# Side-chain variation in a minibinder against Clostridium CheW

The target was the chemotaxis protein CheW from Clostridium, with the sequence: MNEIRILVFKLNGEYFATDIMEVERILGNVGTTKLPDSPSFLEGIIKYEEEVIPVINLYKKFGFNSCSVDSTNKVIVVKKELGKFGVIVDDVNEVTTVNEEVIDYSSSVATIISKKYIKGIIKEKQNLIILLDLNKVLLEKEEELVFERVE

The starting minibinder had the sequence: DRFWELFKRYWRRFLQAETRRERERLLREFMEEFRRLAEKVGEGEKEEARRTYAIYVRVLRRLFLQ

Here is the predicted structure of the unmutated complex.
């Protein structure tokens, strides 16, 4: 029986999750420094330990209407081979364990390029949780653009 | 749970749909099929079915039609 641990968070009024193995850290209310002439989904940069990392605005990236970044937002720092980056979410709820057999994996059937980050869906009691692969939030071309600007 | 199975079938169809027009059609079909299933539940289950409907439709709209 295979189990995975997921970090559950809120974005745009919906519950999302990601595999905890992809998460390096959860940061509280941090300010970002906006970069000129950057893609709209790049919220800015933050200082993280001894690095400067980009922070991605998932509302813009996913095409959600209007977002309000305020003092209650959290930043999830994601591990990635090319570099670390953060994603701004509305709140971080919990780390929980789910059996893989309750996950309806969707990534292999997605034909919409901008939706390849959706890994699957999970029914948890009366809630729907959308499982994301945060490593796929940035397309390969976007990775180069984003990480060049922070160097 | 028949509502969950219905949602999973449509979820996959939404992920395969390539146009907004197709996704709008899928939502209408999902809403109709859900309604048909909801007519068959017992009186004590109707409030839960309405809450489930609202959640499923909201998620589909927000992810595929916004």

All structures were computed rather than measured, and every statement about binding is a prediction drawn from the score of a modelled interface.

## Helix 3 of the binder

The first step, L63D in helix 3, was predicted to be roughly neutral, and the starting design remained the incumbent. Leu63 had rested against the target's Phe64 and Ile130, with a backbone hydrogen bond to Lys115. Asp63 instead formed a salt bridge with the target's Lys123, and the binder adopted a different pose. The similar result therefore did not show that the original site tolerated a charge.

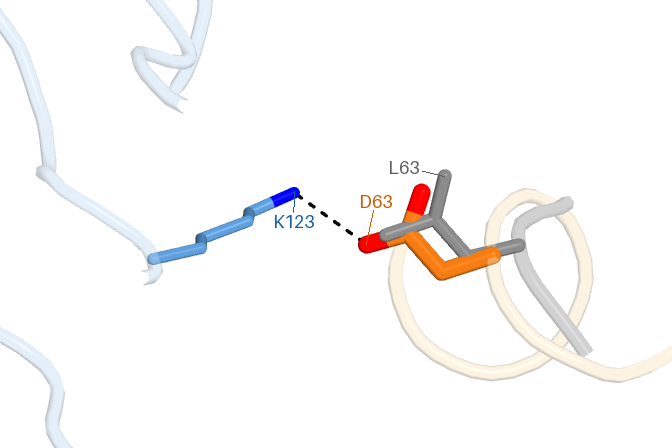
L63D with the old binder laid onto the new pose, showing the old side chain in gray, the new one in orange and the target's Lys123 in blue. The close-ups each come from a single predicted structure, whose polar contacts are dashed; only those that persist from model to model count as bonds in the text.

With R58N, in the same helix, predicted affinity fell. Arg58 had formed a salt bridge with the target's Glu14, whereas the variant could not be placed with confidence. Asparagine is shorter and uncharged, so loss of that pairing was a plausible cause.

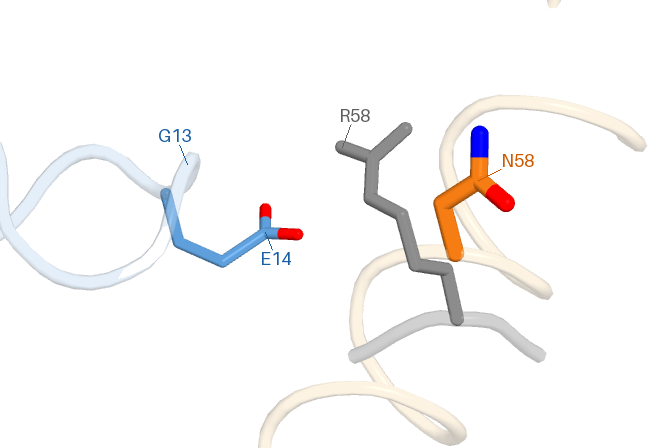
R58N beside the target's Gly13 and Glu14.

Y56S, also in helix 3, was inferior by the score. Tyr56 had only grazed the target's Lys123, and the serine variant had no reliable pose. So marginal a contact did not explain the result, although the ring may have supported the binder's own fold.

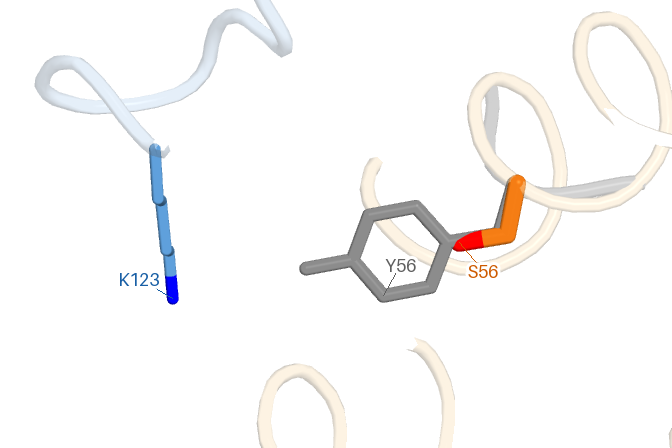
Y56S laid onto the earlier design's pose, with the target's Lys123.

## The end of helix 1 and the adjoining loop

The edit R12H, in helix 1, raised predicted affinity greatly and gave a new incumbent. Arg12 had formed a salt bridge with the target's Asp104. His12 hydrogen-bonded to that aspartate and also packed against it and the target's Val109. The compact ring probably suited a site where an acidic group lay beside a nonpolar one, since it could engage both.

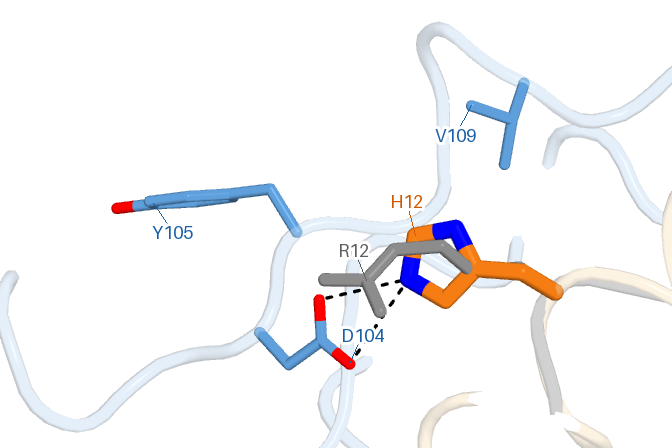
R12H with the target's Asp104, Tyr105 and Val109.

When A17T was added in the loop after helix 1, the modelled interface improved, and the edit was carried forward. Thr17, like Ala17, only brushed the target's Ile112, but its neighbours changed partners. The binder's Leu15 exchanged the target's Ser106 for Thr111, while its Gln16 and Glu18 gained packing against the target's Ala110 and Ile112, respectively. The branched threonine may thus have acted indirectly, adjusting how this segment met the target's loop.

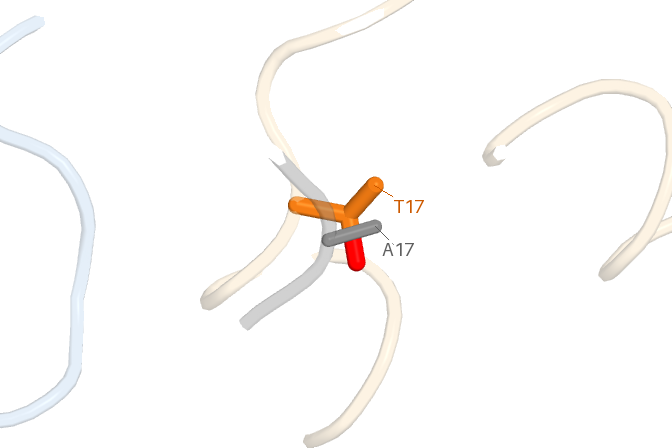
A17T, with no target residue near enough to be drawn.

## The contact faces of helices 3 and 1

Computed binding went down sharply when R58L was made in helix 3 of the R12H/A17T incumbent. Arg58 had still been paired with the target's Glu14, and the variant yielded no dependable arrangement of the complex. Leucine favors helices but offers nothing to a carboxylate, which suggested that a helix-forming residue alone was insufficient here.

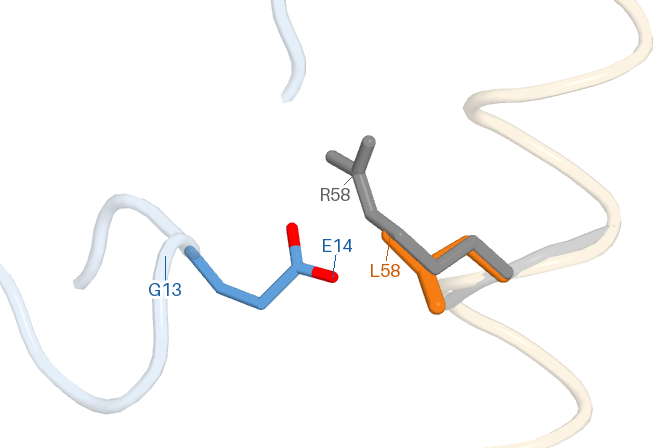
R58L laid onto the earlier design's pose, near the target's Gly13 and Glu14.

L63K, further along that helix, was predicted to be strongly deleterious. Leu63 had lain against the target's Phe64 and Ile130, and the lysine variant could not be positioned reliably. In the incumbent's pose, lysine would have brought a positive charge onto a nonpolar patch close to the target's Lys115, probably at a considerable cost.

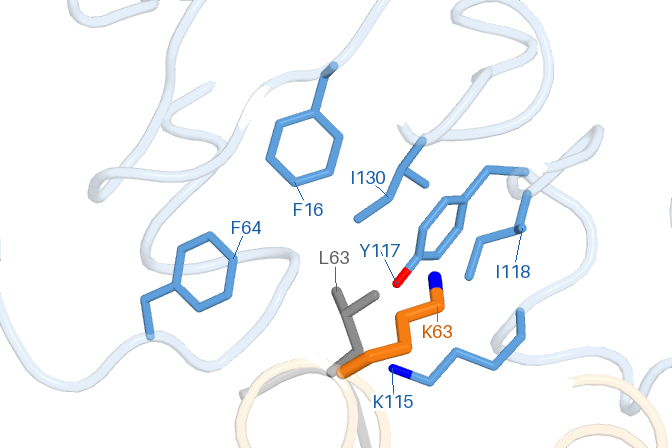
L63K laid onto the earlier design's pose, among the target's Phe16, Phe64, Lys115, Tyr117, Ile118 and Ile130.

The next step, L15V in helix 1, was far inferior by the score. Val15 kept the hydrogen bond between its backbone and that of the target's Ile112, but lost the packing that Leu15 had made against Thr111 and Ile118. Hydrophobic character alone was apparently not enough. Valine is a carbon shorter, and its branching close to the backbone also suits a helix less well.

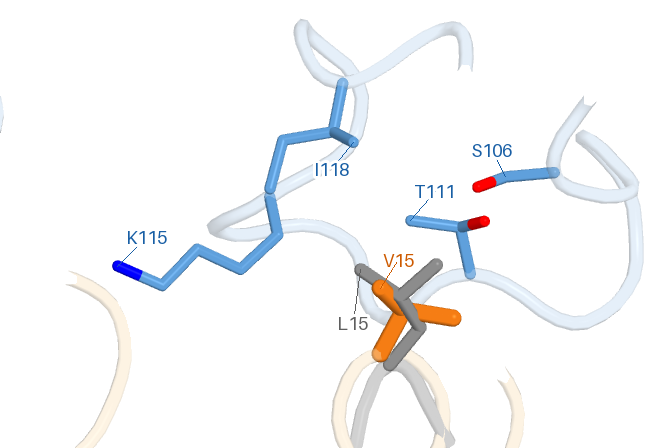
L15V with the target's Ser106, Thr111, Lys115 and Ile118.

R58N was then made again, now in the R12H/A17T incumbent, and predicted affinity fell steeply. As before, the arginine that paired with the target's Glu14 was removed and the binder's placement became uncertain. The gains around helix 1 did not seem to compensate for this loss on helix 3.

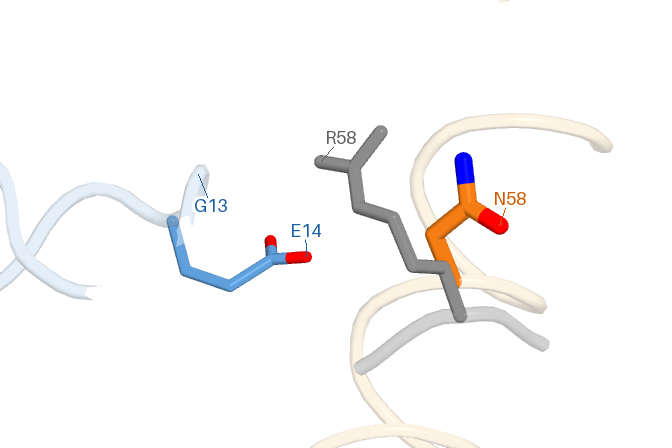
R58N next to Gly13 and Glu14 of the target.

With R58G at the same position, the modelled interface deteriorated severely. A pose was obtained, but Gly58 scarcely reached the target's Glu14 and the salt bridge was gone. Glycine may also have loosened the helix, yet the simplest reading of asparagine, leucine and glycine together was that each lacked arginine's long, positively charged side chain.

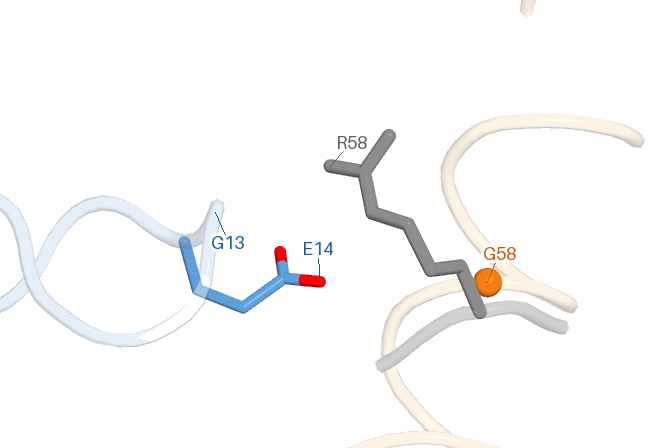
R58G with the target's Gly13 and Glu14.

## Along helix 1 and into the loop

W4F, near the start of helix 1, lowered predicted affinity by a wide margin. Trp4 had covered the target's Ile121, Ile122, Lys123 and Leu128, and Phe4 retained all but Ile122. Elsewhere, the binder's His12 and Tyr56 gained packing against the target's Val109 and Leu128, while the binder's Gln16 and Phe64 lost contact with the target's Ala110 and Lys115. The smaller ring may have filled the site less completely and allowed the binder to settle differently.

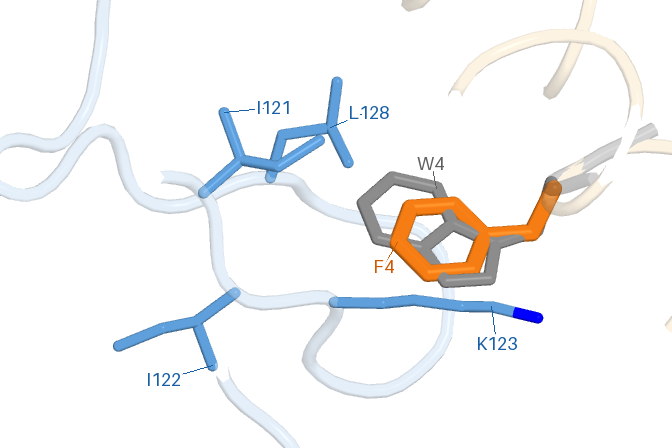
W4F against the target's Ile121, Ile122, Lys123 and Leu128.

In the loop, T17W was predicted to be deleterious. Trp17 made only the glancing contact with the target's Ile112 that Thr17 had made, so the added bulk brought no new packing. The contacts left the decline unexplained.

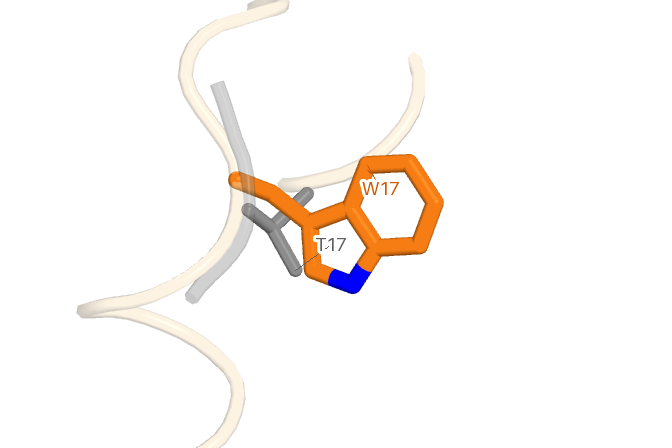
T17W, with no target residue close enough to appear.

After W4D in helix 1, computed binding went down greatly. The variant had no trustworthy pose, so its contacts could not be compared with those of Trp4 around the target's Ile121 and Leu128. A small, charged aspartate is a poor substitute for an indole, and together with W4F the result suggested that this surface called for a broad nonpolar side chain.

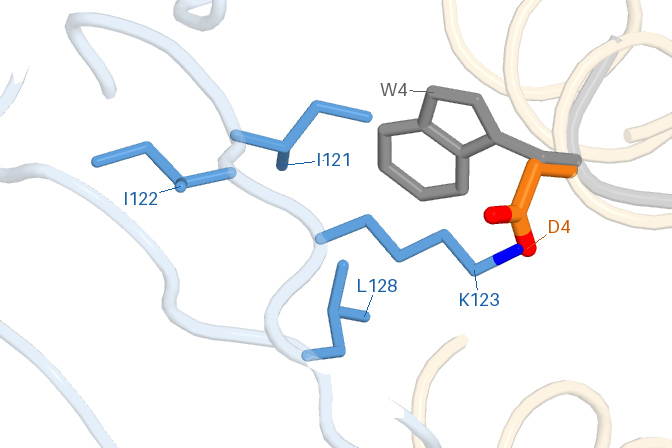
W4D laid onto the earlier design's pose, with the target's Ile121, Ile122, Lys123 and Leu128.

One helical turn along, K8E proved far inferior by the score. Lys8 had packed against the target's Asp104, and the glutamate variant could not be placed with any certainty. Although the lysine had not been modelled in a salt bridge, reversing its charge would have set one carboxylate beside another, making repulsion a likely explanation.

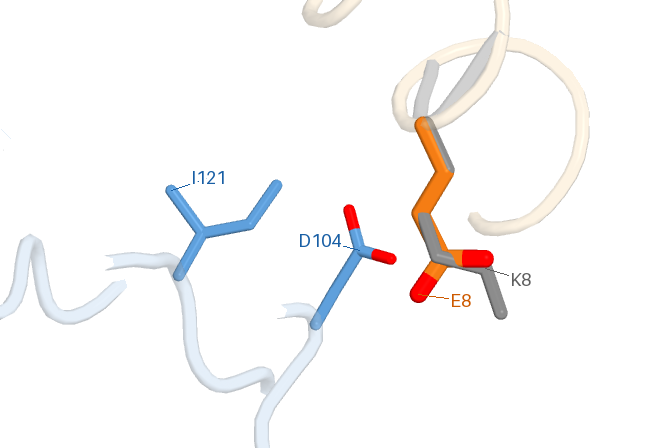
K8E laid onto the earlier design's pose, with the target's Asp104 and Ile121.

## The C-terminal end of helix 3

L63D, repeated in the R12H/A17T incumbent, was predicted to be highly deleterious. The edit again removed the leucine that met the target's Phe64 and Ile130, but this time no credible pose emerged. Taken with L63K, this suggested that the patch accepted neither charge, and that the neutral result of the first step had depended on the alternative pose.

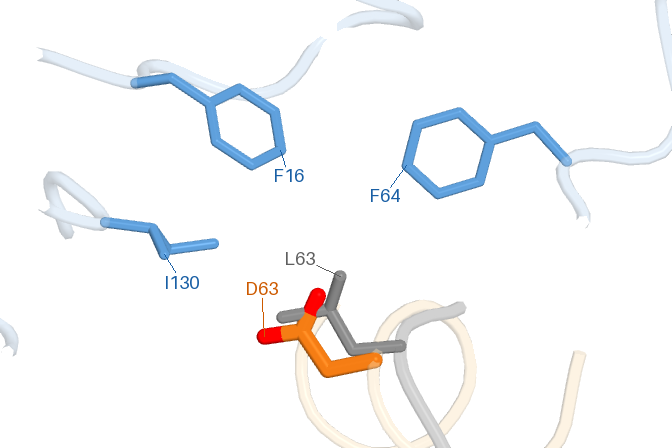
L63D laid onto the earlier design's pose, with the target's Phe16, Phe64 and Ile130.

At the neighbouring position, R62L was superior by the score and became part of the incumbent. Arg62 had packed against and formed a salt bridge with the target's Glu14, and had hydrogen-bonded to the backbone of Asn12. Leu62 gave up those polar bonds and packed against the target's Asn12, Glu14, Phe16 and Phe64.

On helix 1, Trp4 and Trp11 gained packing against the target's Asp104, to which Trp11 also formed a hydrogen bond. Meanwhile Trp11 lost the target's Ile130, and His12 ceased to pack against Asp104. Covering the target's aromatic rings with leucine probably outweighed the lost salt bridge, although these distant adjustments may have contributed.

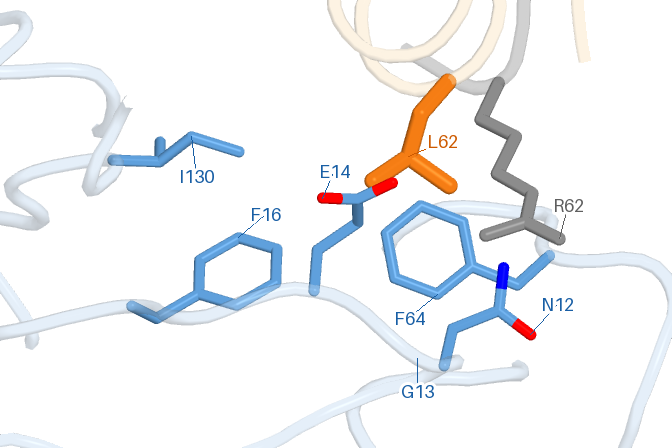
R62L among the target's Asn12, Gly13, Glu14, Phe16, Phe64 and Ile130.

## The interface as a whole

The best design overall carried R12H/A17T/R62L. Its predicted affinity was far above that of the starting design, and its interface was modelled with confidence.

Its sequence was: DRFWELFKRYWHRFLQTETRRERERLLREFMEEFRRLAEKVGEGEKEEARRTYAIYVRVLRLLFLQ

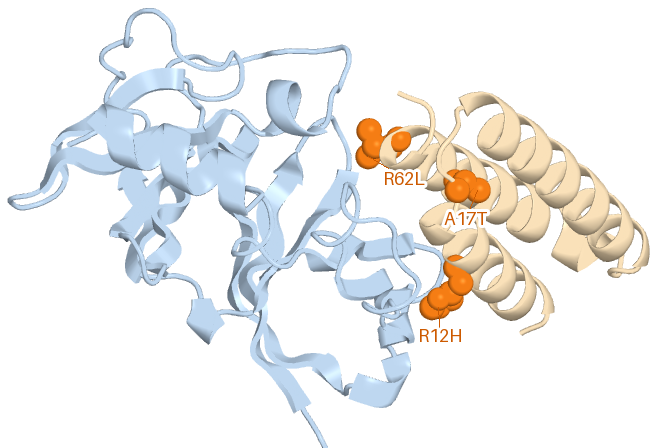
The whole final complex, with the target in pale blue, the binder in pale orange and the side chains of R12H/A17T/R62L as orange spheres.

On helix 1, the predictions favored large nonpolar side chains: Trp4 over the target's Ile121 and Leu128, and Leu15 reaching the target's Thr111 and Ile118. The binder's Phe7 and Trp11 shared this face, although neither was varied. Around the target's Asp104, lysine was preferred to glutamate at binder position 8, and histidine to arginine at position 12. In the following loop, threonine at position 17 was favored over both alanine and tryptophan despite making little direct contact.

On helix 3, the predictions favored a long, positively charged side chain at position 58, paired with the target's Glu14, and leucines at positions 62 and 63 against the target's patch of Phe16, Phe64, Ile118 and Ile130. Salt bridges were not of equal value: those of the binder's Arg12 and Arg62 were profitably exchanged for packing, whereas every replacement tried for Arg58 lowered predicted affinity. The changes to avoid, by these predictions, were smaller side chains at binder positions 4, 15 and 56, an acidic residue at position 8, loss of the charge at position 58, and a charge of either sign at position 63.